# Designing a minibinder against a resolvase

The target is a resolvase protein from Bacillota, or possibly one domain of it.

Target sequence: MSSVKFGYMRVSTFDQNLDRQEQQLKEVGCEQIFYEKITGTKRDRPELNRMLEFLRPGDTVIVTDLTRLSCSTKDLLEITELIATKGAHLQSLKES

Starting binder sequence: MKYEKLSPAESREFNRSIEGEIFIILYEKIKASGGDPEQERYFREFGRKYPRHFLLFLKKLNQ

Modelled complex:
Amino acid sequence: MSSVKFGYMRVSTFDQNLDRQEQQLKEVGCEQIFYEKITGTKRDRPELNRMLEFLRPGDTVIVTDLTRLSCSTKDLLEITELIATKGAHLQSLKES
Amino acid sequence: MKYEKLSPAESREFNRSIEGEIFIILYEKIKASGGDPEQERYFREFGRKYPRHFLLFLKKLNQ
């Protein structure tokens, strides 16, 4: 019953639409938004990992589109499966 | 060739699903790679796992 909607955003210094993405996530009812700063060649995603630690059965992860989770096919499928394994839902707003 | 369309209900089902979006992404990766066998394997495995959405995706392509 008390499920939580978590937003996840990947941000870069060249993304001019950050405020719009954040607004969209707030409008769909995200109670907490995780902001991942992606710089250089670093592949670690501490904010995604933190979000997954809070994730409980019935919660929902919301992104503006699935490429915000990963650009690699294998990684995207693994993250999607991990969310499902935790009993949570994944929603894409399909904004591009 | 037989023409098949997604019904409005089928279109809503596909467009609201994560599975539908994943099928689109997988198909685009196959096209971009010129048919990379690993991308085709991911597509086939996902299609076996989600046969309903696979059917809807095929209907979408035939439009």

Every structure here is predicted, and every binding outcome is inferred from those predictions rather than measured.

1. What happens when the starting binder takes S17F and L26M? Predicted binding is weaker, so the starting design remains the parent. Binder S17, in a loop, only grazes target K94, as L26 in helix 2 does target T73. The candidate has no reliable bound pose, and such light contacts do not explain the loss.

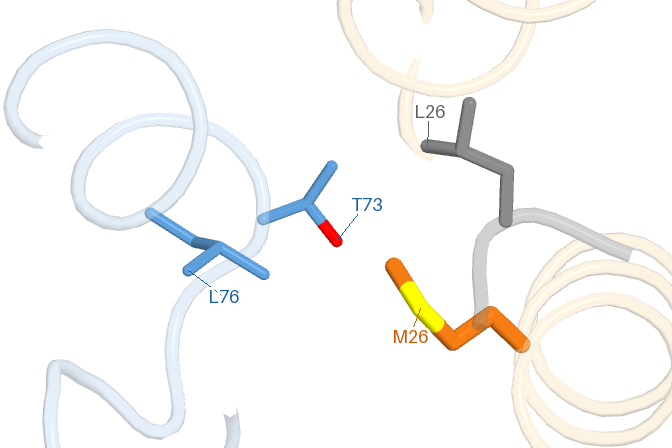
L26M overlaid on the parent's pose near target T73 and L76, with the old side chain gray, the new one orange and target residues blue. The close-ups each come from a single predicted structure, whose polar contacts are dashed; the text follows the consensus of the predictions, so the two can differ.

2. How does the binder fare with I18M and K49H? Predicted affinity falls. In the parent, I18 in helix 2 rests against target L66, L90, Q91 and S92, while K49 in helix 3 forms a salt bridge with target E81. The candidate cannot be placed confidently; losing either the branched shape or the dependable positive charge could be responsible.

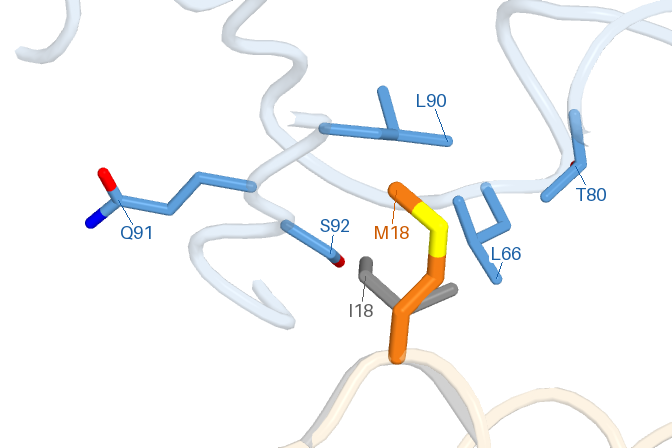
I18M overlaid on the parent's pose, among target L66, T80, L90, Q91 and S92.

3. What do E21D and I22L, both in helix 2, change? Predicted binding stays about the same, and the parent is kept. The shorter binder D21 loses hydrogen bonds to target S92 and the L66 backbone but gains a salt bridge with K94. Binder L22 reaches target L66 and L76 as well as T80, and binder L26 now meets target L77. Gains and losses may cancel.

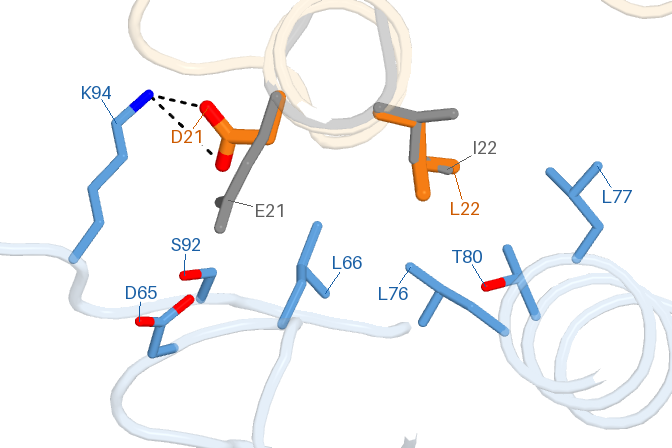
E21D and I22L beside target L66, L76, T80, S92 and K94.

4. What if S17F is paired with I25L? This candidate is expected to be a weaker binder. The parent's I25, in helix 2, sits against target L66 and L76. Leucine is similarly hydrophobic but branches differently and may fit less well, though the new pose is uncertain and S17F could also be the cause.

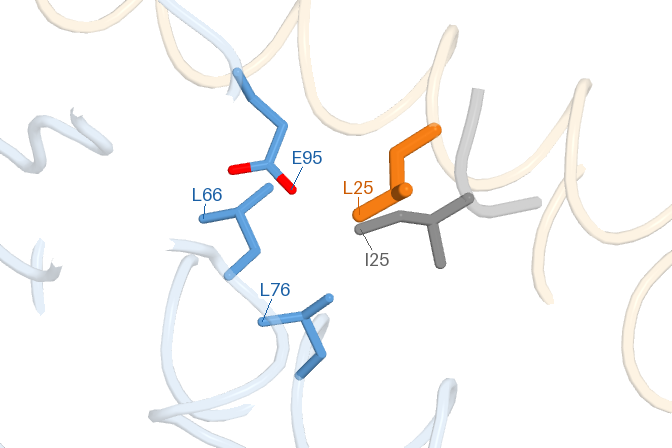
I25L with target L66, L76 and E95.

5. What comes of K5P and I22M? Predicted affinity rises, and this candidate becomes the parent. Binder position 5, in a loop, makes no lasting target contact before or after. Where I22 lay against target T80, M22 also reaches L76 and L77. The long, flexible methionine plausibly covers this hydrophobic patch better, although proline may contribute indirectly.

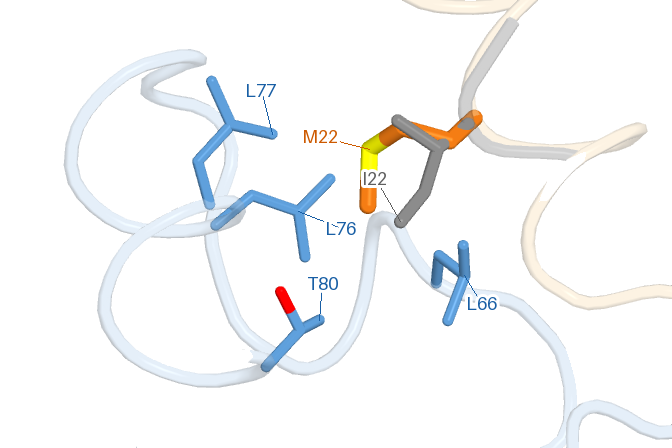
I22M with target L66, L76, L77 and T80.

6. Do the charge-preserving E21D and K29R make a difference? The pair is predicted to weaken binding. The parent's E21 hydrogen bonds to target S92 and the L66 backbone, and its K29, in helix 2, to the backbone of target C71. No dependable pose emerges, but changing side-chain reach may disrupt these bonds. E21D was tolerated alongside I22L, so its effect may depend on its neighbors.

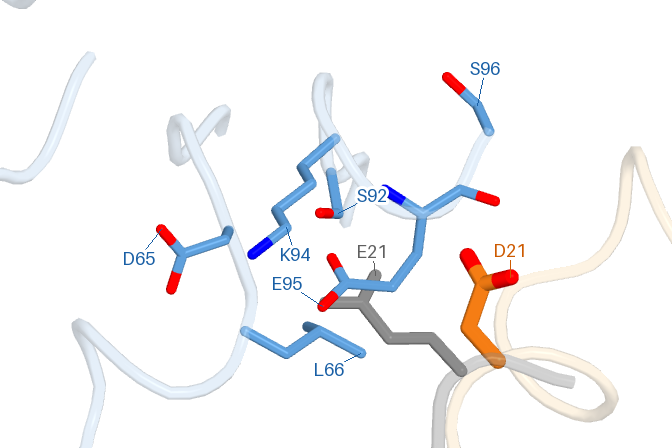
E21D with target D65, L66, S92 and K94.

7. Where do M22I and Y42E take the design? Predicted binding is much weaker, with no trustworthy pose. M22I reverses the earlier mutation, while Y42E removes a helix 3 ring that lies across target T73, K74 and L77. A charged glutamate probably substitutes poorly for that broad surface, though the two effects are not separated.

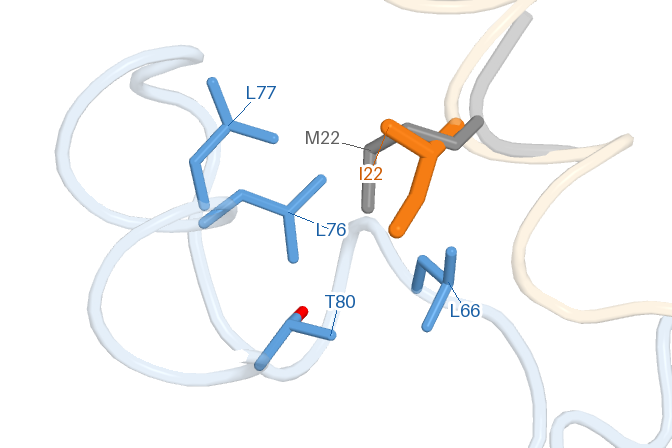
M22I with target L66, L76, L77 and T80.

8. How about N15T with K49V? Predicted affinity falls sharply. Binder N15, in helix 1, only brushes target S96 in this parent, whereas K49 pairs with target E81. The candidate's placement is unresolved, but valine cannot form a salt bridge, making the lost charge the likelier cause.

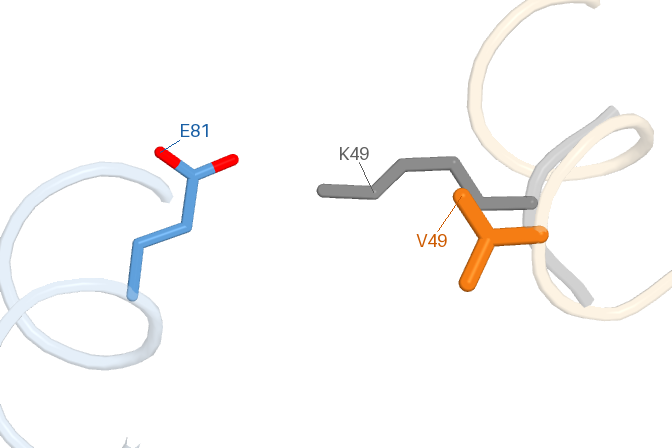
K49V overlaid on the parent's pose beside target E81.

9. What is the effect of E21N and I25L? The candidate is expected to be a far weaker binder and has no reliable pose. Both original binder residues touch target L66. Asparagine may be too short to preserve glutamate's hydrogen bonds, while leucine may disturb the hydrophobic fit beside them.

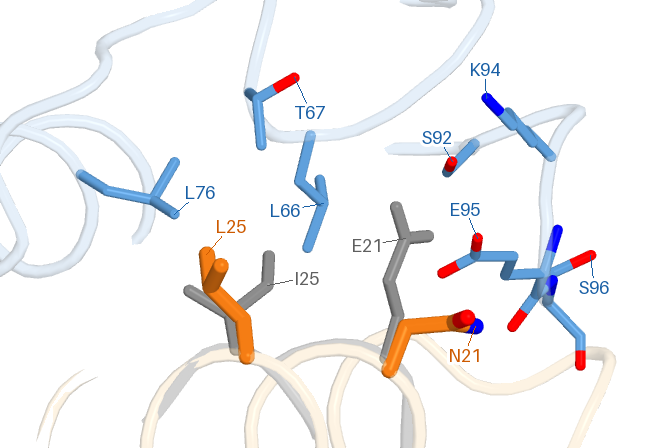
E21N and I25L overlaid on the parent's pose near target L66, L76, S92 and K94.

10. How does the binder respond to K2N and F46Y? Predicted binding is much stronger, and both mutations carry forward. Binder position 2, in a loop, has no steady contact either way, and Y46 in helix 3 leans on target L77 just as F46 did. Tyrosine keeps the ring and adds a hydroxyl, but the contacts do not explain so large a gain.

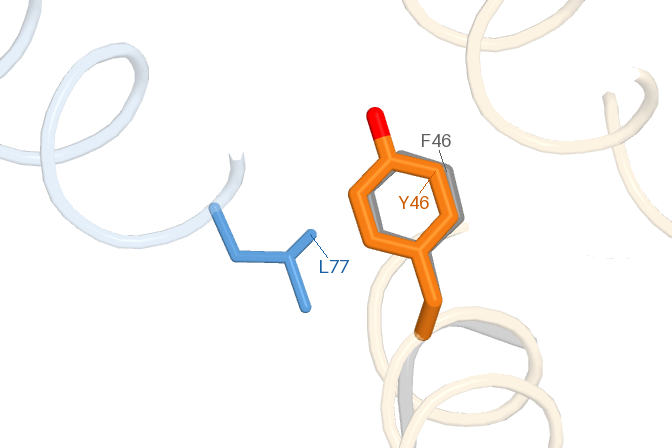
F46Y beside target L77.

11. What happens with M22I and Q39T? Predicted affinity falls steeply. Binder I22 keeps target L66, L77 and T80 but loses L76, and binder I25 loses target T67. In helix 3, T39 only skims target T73, to which Q39 made a hydrogen bond. Both replacements seem too short to maintain the parent's contacts.

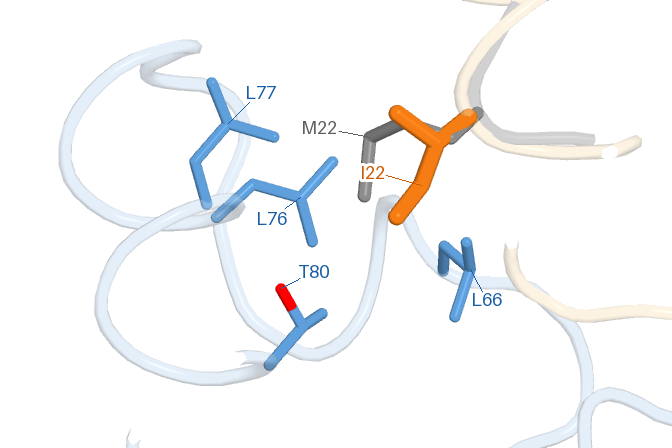
M22I among target L66, L76, L77 and T80.

12. What do E21I and K49T do together? They are predicted to weaken binding greatly, leaving the pose uncertain. Isoleucine's side chain cannot make binder E21's hydrogen bonds to target L66 and S92, and threonine cannot replace the salt bridge to target E81. Either loss, or both, could account for the drop.

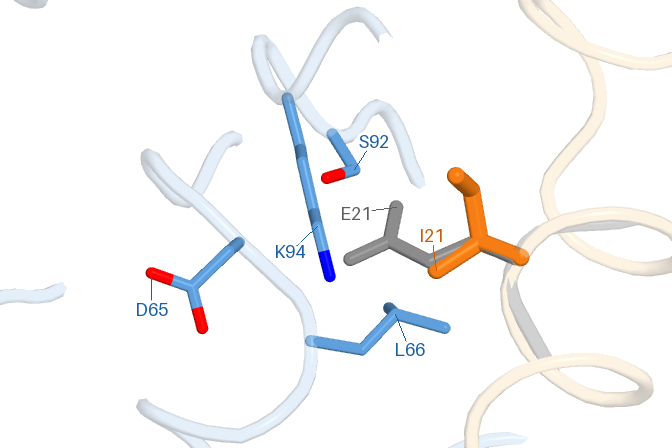
E21I overlaid on the parent's pose near target D65, L66, S92 and K94.

13. How do the adjacent mutations I25M and L26F fare? Predicted binding is far weaker. Binder F26 settles against target T73 and L77, which L26 hardly reached, but M25 loses target T67. Binder M22 also loses target T80, and binder Y42 loses target K74. The new side chains may shift the interface, at a cost that outweighs moving binder E21 away from the like-charged target D65.

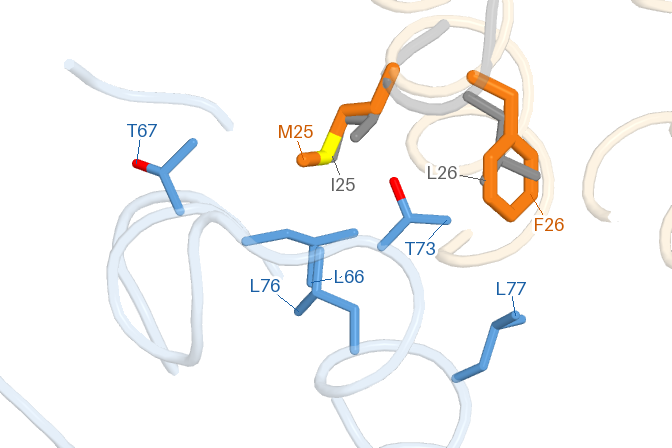
I25M and L26F with target L66, T67, T73, L76 and L77.

14. What if E21N comes with I25T? A much weaker binder is expected, and no convincing pose appears. The parent's I25 contacts target L66, T67 and L76, a largely hydrophobic surface that the smaller, polar threonine probably suits less well. Binder N21 may again fall short of glutamate's hydrogen-bond partners.

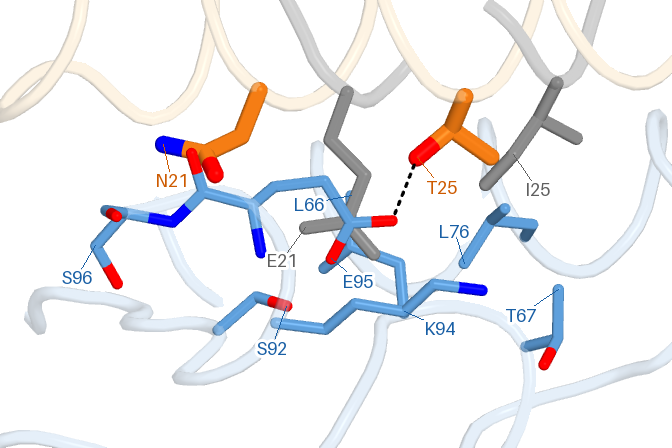
E21N and I25T with target L66, T67, L76, S92 and K94.

15. What follows from E21R and Y46W? Predicted affinity falls a long way, and the binder's placement is unclear. Arginine might complement target D65, but it gives up glutamate's hydrogen-bond acceptors and may repel target K94. Tryptophan may also be too bulky where binder Y46 meets target L77.

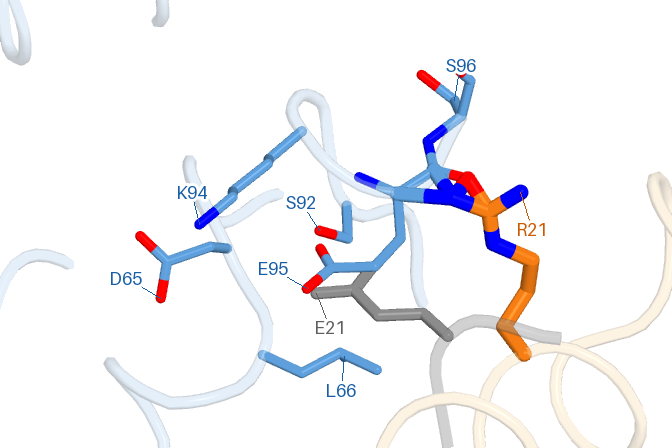
E21R with target D65, L66, S92 and K94.

16. How do I18L and L26Y play out? The pair is predicted to weaken binding substantially. The parent's I18 nestles against target L66, L90 and Q91, while its L26 only brushes target T73 and L77. Without a dependable new pose, altered branching at 18 and crowding at 26 are both plausible causes.

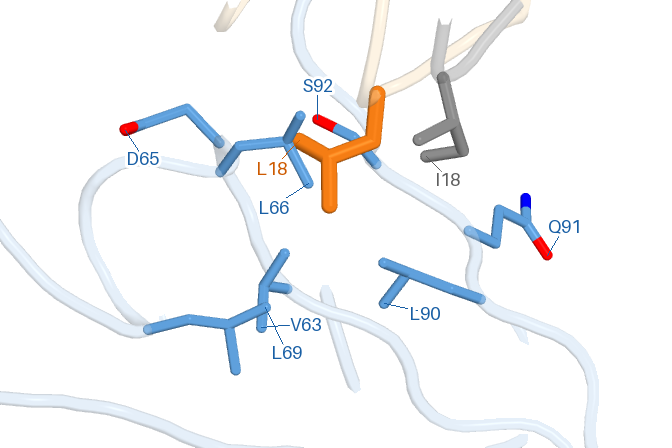
I18L overlaid on the parent's pose near target L66, L90, Q91 and S92.

17. What results from N15Y and Q39E? Predicted binding is stronger, and both mutations are kept. Binder Y15 grazes target K94 as N15 did, and binder E39 retains the hydrogen bond to target T73. Glutamate has glutamine's reach and may accept that bond more strongly, but these similar contacts do not reveal which mutation helps.

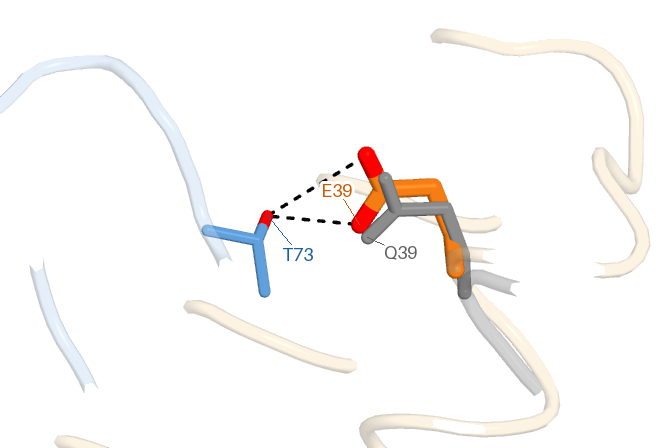
Q39E beside target T73.

Candidate 17 is the best design overall. It carries K2N, K5P, N15Y, I22M, Q39E and F46Y, and its predicted binding is much stronger than the starting design's.

Final binder sequence: MNYEPLSPAESREFYRSIEGEMFIILYEKIKASGGDPEEERYFREYGRKYPRHFLLFLKKLNQ

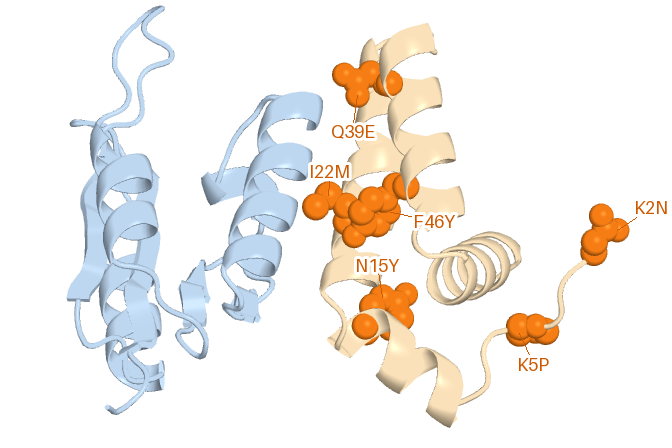
The final complex, with the target pale blue, the binder pale orange and side chains that differ from the start as orange spheres.

Against this target, the predictions favor a hydrophobic face on binder helix 2: I18 against target L66, L90 and Q91, a long M22 across target L66, L76, L77 and T80, and I25 against target L66, T67 and L76. Helix 3 adds the rings of Y42 and Y46 around target L77.

They also favor polar side chains with enough reach. Binder E21 hydrogen bonds to target S92 and the L66 backbone and, in the final design, forms a salt bridge with K94. Binder K29 reaches the backbone of target C71, E39 bonds to target T73, and K49 pairs with target E81.

Predicted binding is weaker in candidates that remove the charge at binder position 21 or 49, reverse it at 21, replace isoleucine at 18 or 25, shorten 39, or lose the ring at 42. The same holds for an aromatic ring at 17 or 26 and for tryptophan at 46. Because the mutations come in pairs, each warning is tentative, but these are the changes the predictions suggest avoiding.